A nanobody against an SCP-2 sterol transfer family protein from Paraburkholderia caballeronis

The most distinctive residue of this site is an aspartate at the center of an acidic patch on one of the target's helices. Small hydrophobic side chains lie beside it, and arginines line the edges. The target is an SCP-2 sterol transfer family protein from Paraburkholderia caballeronis, possibly a single domain of it, and the binder is a nanobody. All structures here are computer models, and all effects on binding are predicted from them, not measured.

Target sequence: MHNDAMQTLEDALDVLRADAAASYHRVLLELEGLALDVQVGDERFDCRCMDARLRFDAVRRDMRKPQPDITVRTDRHTILALIDGRLTMMNAVLARQLAVQGDALTLARLSRAVVAFSEGALRSRGMRALLQRYRA

Starting nanobody: QVQLVESGGGLVQPGGSLRLSCVASGFTDNSYNMNWFRQAPGKEREFVAGVSRSDGSTYYADSVKGRFTVSRDDAKNTVYLQMNSLKPEDTGVYYCKRFDSDLGRSLWGQGTQVTVSS

Numbering runs sequentially along each chain, with no antibody scheme. The aspartate is target D11, flanked by E10 and D14. In the starting design, the nanobody's CDR3 meets it with a salt bridge from K97, a hydrogen bond from S106 and packing from F99. CDR1 lies over target D14, V15 and A18, CDR2 faces target R17 and R53, and the framework also takes part. This design is the first lead, and each candidate is made from the current lead and compared with it.

1. S31→Y/S101→F reduces predicted binding. The serines, in CDR1 and CDR3, only graze the target, S31 at A18 and S101 at G126 and A129. Aromatic rings could fill out these contacts or crowd them, but the candidate has no reliable pose, and neither mutation can be singled out. The starting design remains the lead.

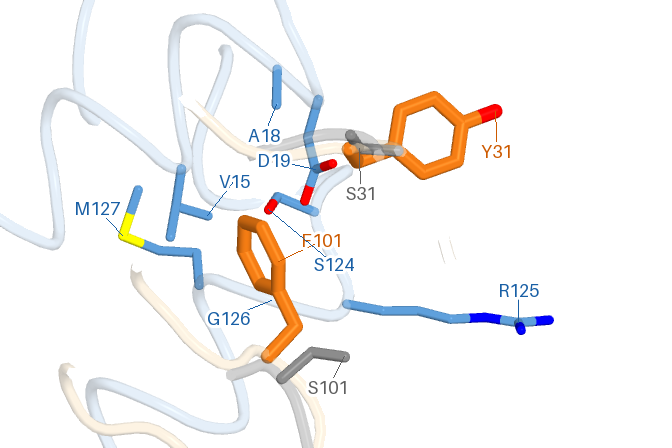
S31→Y/S101→F overlaid on the earlier pose near target A18, R125 and G126, with old side chains gray, new ones orange and target residues blue. Dashes in these pictures mark polar contacts in a single prediction; only those that persist from model to model count as bonds in the text.

2. Y32→I/S106→E is predicted to be damaging. In the lead, Y32 of CDR1 rests on target V15 and A18, and S106 hydrogen-bonds to target D11. No dependable complex emerges. Isoleucine has less reach than tyrosine, and glutamate would bring negative charge to the acidic patch, so either could be responsible.

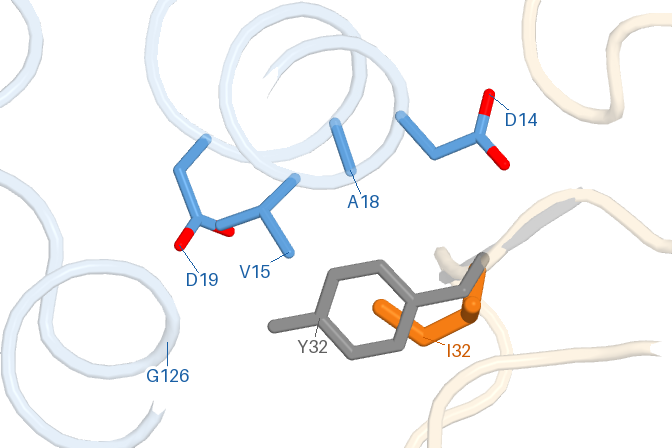
Y32→I overlaid on the earlier pose, with target V15, A18 and D19.

3. With S101→L, predicted binding is improved. Where serine skims target G126 and A129, leucine packs against target R125, plausibly using the arginine's aliphatic stem as a hydrophobic surface. CDR1 gains too: D29 forms a salt bridge with R125, and Y32 now packs on target D19. In CDR2, S57 loses its hydrogen bond to target R17 and Y59 leaves target R53. This candidate becomes the current lead.

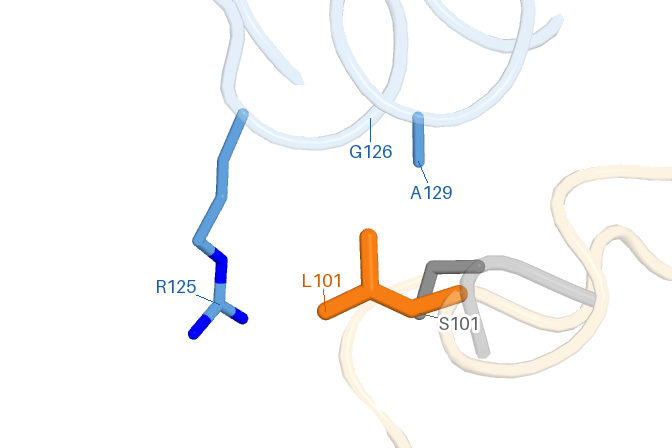
S101→L beside target R125, G126 and A129.

4. R105→Q strongly reduces predicted binding. In the lead, this CDR3 arginine packs against target R133 despite their like charges, as the flat ends of arginines often can. Glutamine removes the charge and shortens the side chain, and the nanobody can no longer be placed with confidence.

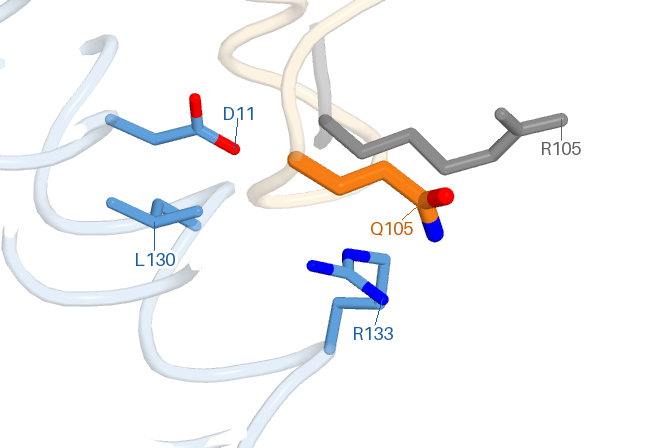
R105→Q overlaid on the earlier pose, with target D11, L130 and R133.

5. R105→F is predicted to be very damaging. An aromatic ring could in principle replace the packing on target R133 with a cation–π interaction, but no trustworthy pose forms. A flat surface alone seems insufficient here.

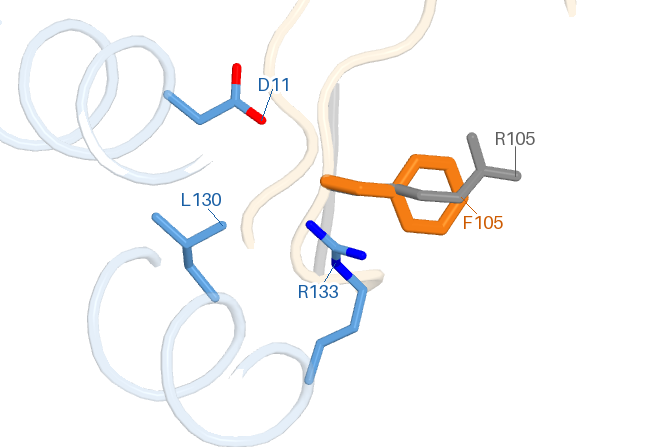
R105→F overlaid on the earlier pose, near target D11, L130 and R133.

6. For Y32→N/Y59→E, predicted binding is greatly reduced. Y32 in the current lead covers target V15, A18, D19 and G126, and hydrogen-bonds to D19 and the G126 backbone. Y59 lies against target R17. The pose is uncertain, but asparagine is probably too short to span the two helices as Y32 does, and glutamate gives up the ring at 59. Their effects cannot be separated.

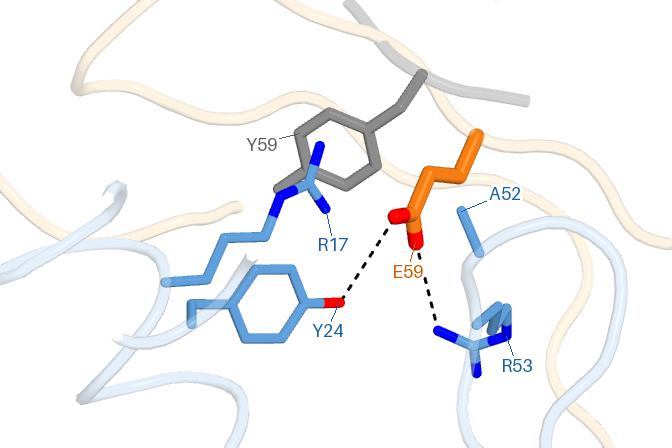
Y59→E among target R17, Y24, A52 and R53.

7. R105→D sharply reduces predicted binding. Aspartate might be expected to pair with target R133, yet the lead's packing gives way to an unreliable pose. With glutamine and phenylalanine also disfavored, I infer that arginine's length or positive charge matters, perhaps because the acidic patch is close.

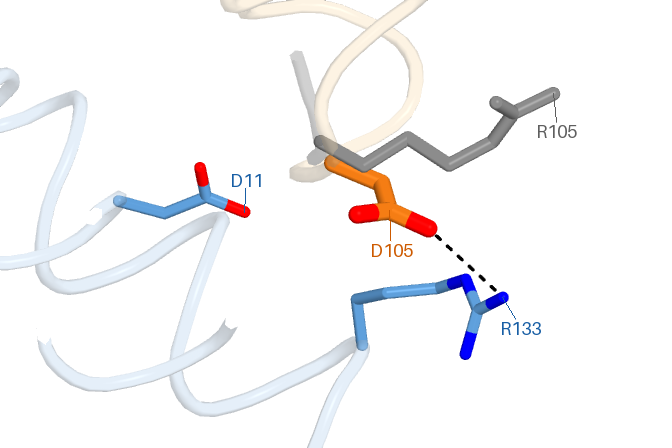
R105→D with target D11 and R133.

8. L103→I is predicted to be highly damaging. This CDR3 leucine only brushes target R133, yet its isomer leaves the complex poorly defined. The contacts do not explain this, although branching next to the backbone could alter the loop's shape.

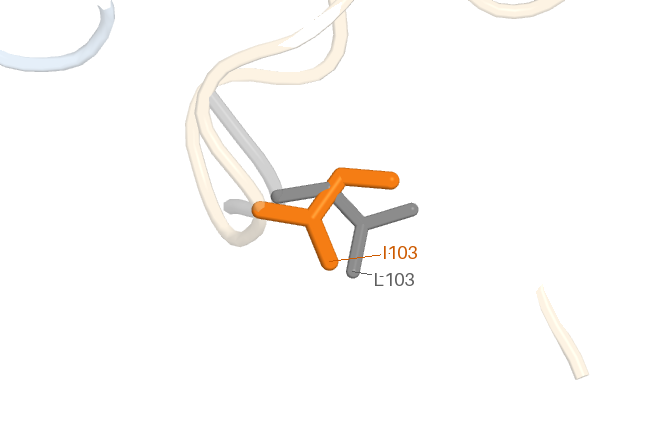
L103→I, with no target residue close enough to be drawn.

9. With G104→A, predicted binding is much reduced. The CDR3 glycine lightly touches target A129, L130 and R133, and the alanine candidate has no convincing pose. There may be no room for a methyl group against that helix, or the loop may need backbone angles that only glycine readily adopts.

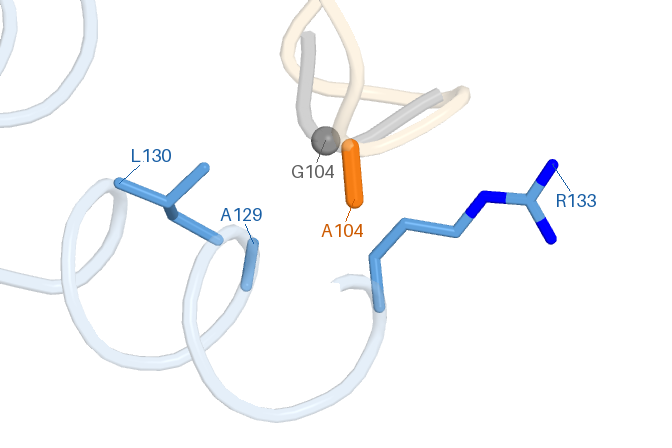
G104→A facing target A129, L130 and R133.

10. Y32→G/L101→V greatly reduces predicted binding. Glycine removes the side chain that links target D19 and G126, while valine shortens the one resting on target R125. Both take surface from the same end of the interface, but with the pose unresolved their shares of the loss are unknown.

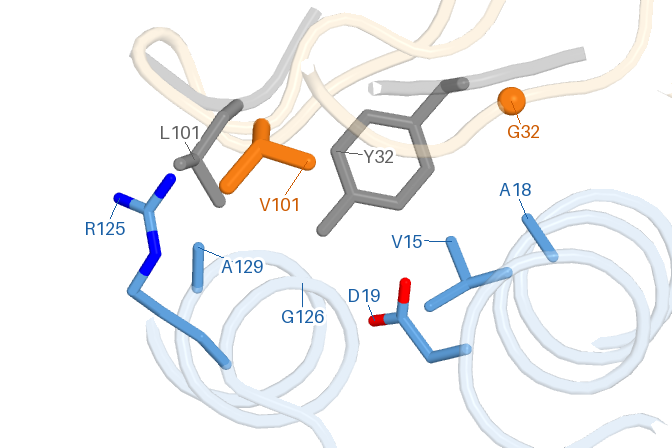
Y32→G/L101→V near target V15, A18, D19, R125 and G126.

11. S31→R/Y32→L is predicted to be severely damaging, and no credible pose results. S31 sits at the margin near target A18 and R125, where an arginine could be repelled. Leucine at 32 stays hydrophobic but cannot make the tyrosine's hydrogen bonds. Either is a reasonable suspect.

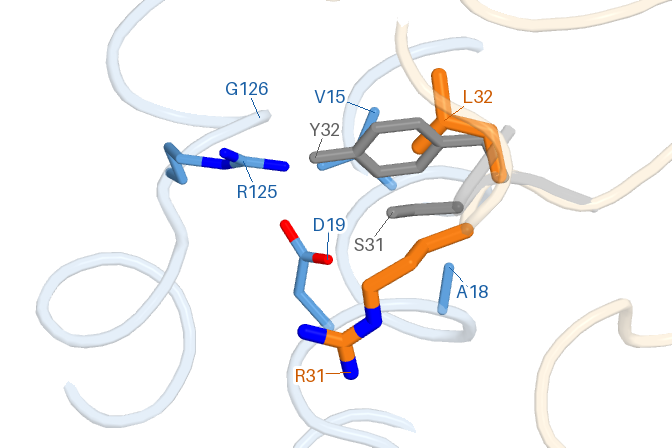
S31→R/Y32→L overlaid on the earlier pose, with target A18, D19 and R125.

12. Predicted binding is heavily reduced by Y59→S/K97→Y. Serine gives up the ring that lies on target R17, and tyrosine cannot reproduce the salt bridge from K97 to target D11. The placement is doubtful. Losing a positive charge at the acidic patch is a likely cost, though it is not tested alone.

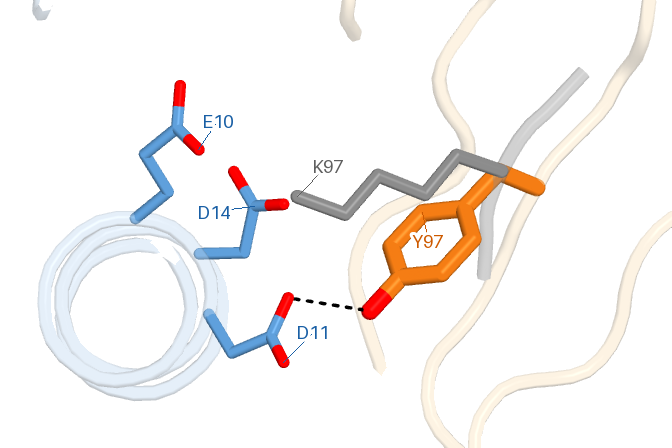
K97→Y at target E10, D11 and D14.

13. Y59→F is predicted to be strongly damaging. Only the hydroxyl goes, so the ring could still pack on target R17, yet the model finds no secure pose. Y59 shows no hydrogen bond to the target in the lead, which leaves the result unexplained by its contacts.

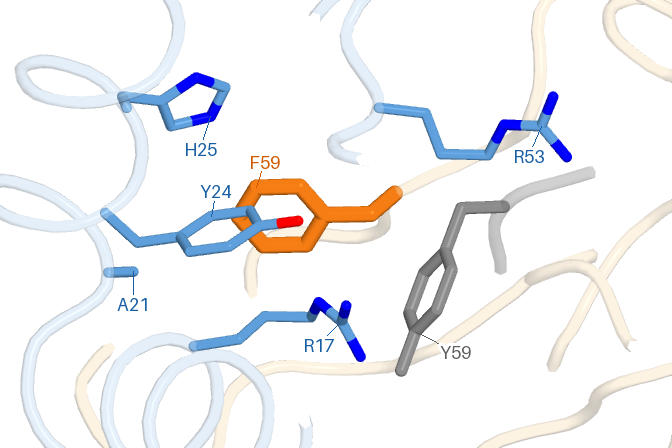
Y59→F near target R17, A21, Y24, H25 and R53.

14. N35→H/S106→Q reduces predicted binding by a wide margin. N35 of CDR1 hydrogen-bonds to target D14, and S106 to target D11. Both replacements can donate hydrogen bonds, but they are larger and may not fit the same geometry. The pose is too uncertain to tell.

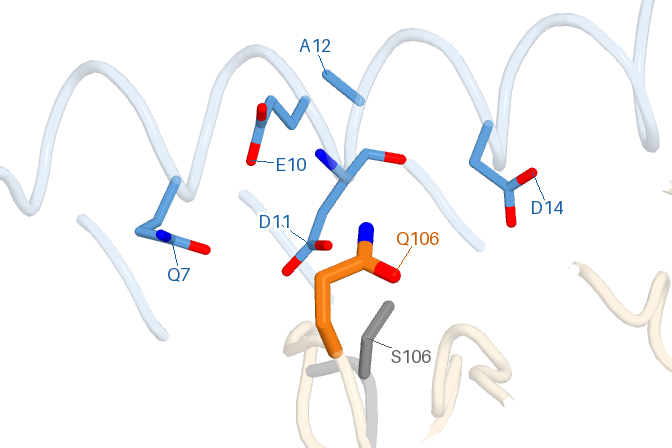
S106→Q overlaid on the earlier pose, with target Q7, E10, D11 and D14.

15. For S31→W/S106→I, predicted binding is greatly reduced, with no reliable complex. Tryptophan adds bulk where S31 just reaches target A18 and R125, and isoleucine lacks the hydroxyl that binds target D11. The results at 106 fit a preference for a small polar side chain, though each involves a second mutation.

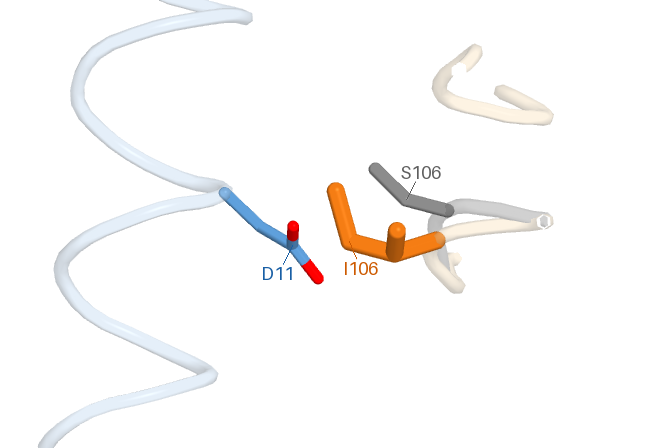
S106→I overlaid on the earlier pose beside target D11.

16. N33→E/D102→S is predicted to be strongly advantageous. In CDR1, N33 packs on target A18, whereas E33 forms salt bridges with target R17 and R53, despite lying near target D14. Y59 now packs on target A52 and R53, K97 regains a salt bridge with target E10, and N35 loses its hydrogen bond to D14. Position 102 in CDR3 makes no steady contact before or after. The new salt bridges are the likeliest explanation, but removing the charge at 102 may contribute. This candidate becomes the current lead.

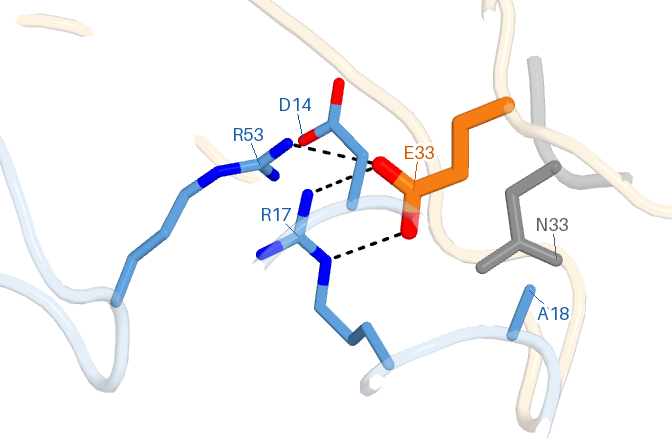
N33→E with target D14, R17, A18 and R53.

17. With S31→L/E33→G, predicted binding is sharply reduced. Leucine grazes target A18 just as serine does, while glycine loses the salt bridges to target R17 and R53. The D29 bridge to target R125 and the Y59 packing on R53 also disappear. This points toward an important role for E33, although L31 may share the responsibility.

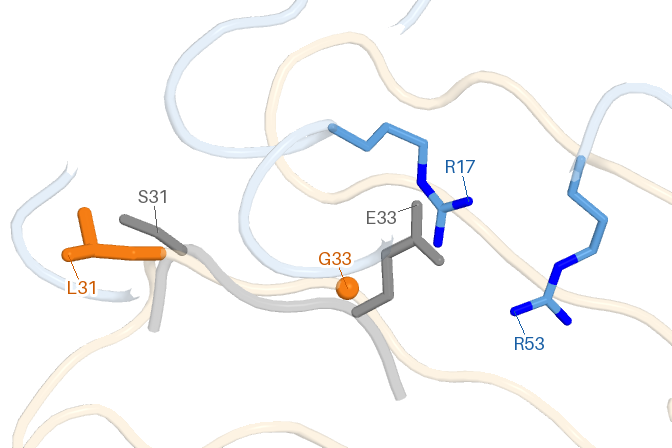
S31→L/E33→G, with target R17 and R53.

18. E33→N/L101→S is predicted to be very damaging. These reversions remove the charge paired with target R17 and R53 and the leucine on target R125, and the pose becomes unreliable. Only D102→S separates this candidate from the starting design, so that mutation alone does not reproduce the predicted gain.

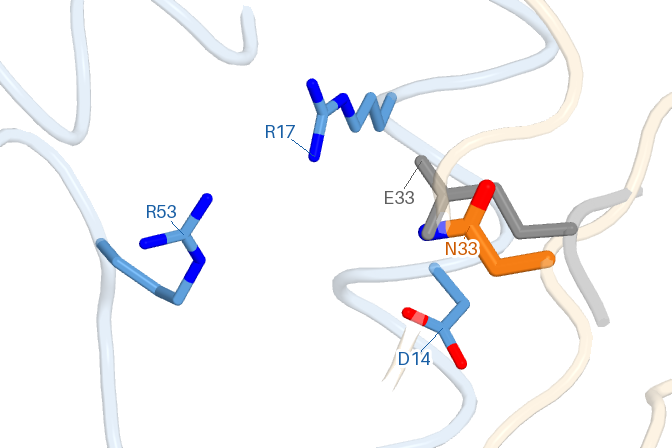
E33→N near target D14, R17 and R53.

The best design is candidate 16, carrying N33→E/S101→L/D102→S. Its predicted binding is greatly improved over the start, and its modelled interface is moderately confident.

Final nanobody: QVQLVESGGGLVQPGGSLRLSCVASGFTDNSYEMNWFRQAPGKEREFVAGVSRSDGSTYYADSVKGRFTVSRDDAKNTVYLQMNSLKPEDTGVYYCKRFDLSLGRSLWGQGTQVTVSS

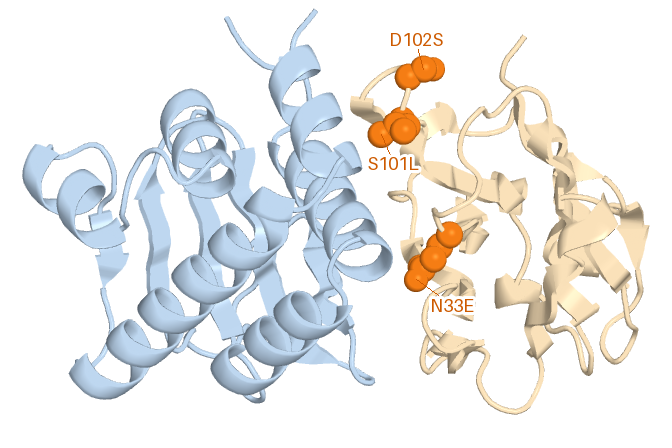
The final complex, with the target pale blue, the nanobody pale orange and the side chains that differ from the start as orange spheres.

The predictions favor a binder that matches this target's charges patch by patch. The acidic cluster of target E10, D11 and D14 takes a lysine at 97, with a small hydrogen-bonding serine at 106. Target R17 and R53 take a glutamate at 33, and target R125 takes an aspartate at 29 and a leucine at 101. Aromatics supply much of the packing: tyrosine at 32 bridges target D19 and G126, F99 covers target V15 and L130, and Y59 and framework F47 lie against target R53. Framework K65 adds a salt bridge to target D51.

The predictions argue against replacing R105, despite its like-charged neighbor, and against even conservative mutations at Y59, L103 and G104. Larger residues at 31 and 106 and smaller ones at 32 also look unfavorable, though they appear only in pairs. Most disfavored candidates lack a dependable pose, so they are firmer evidence of what to keep than of why it matters.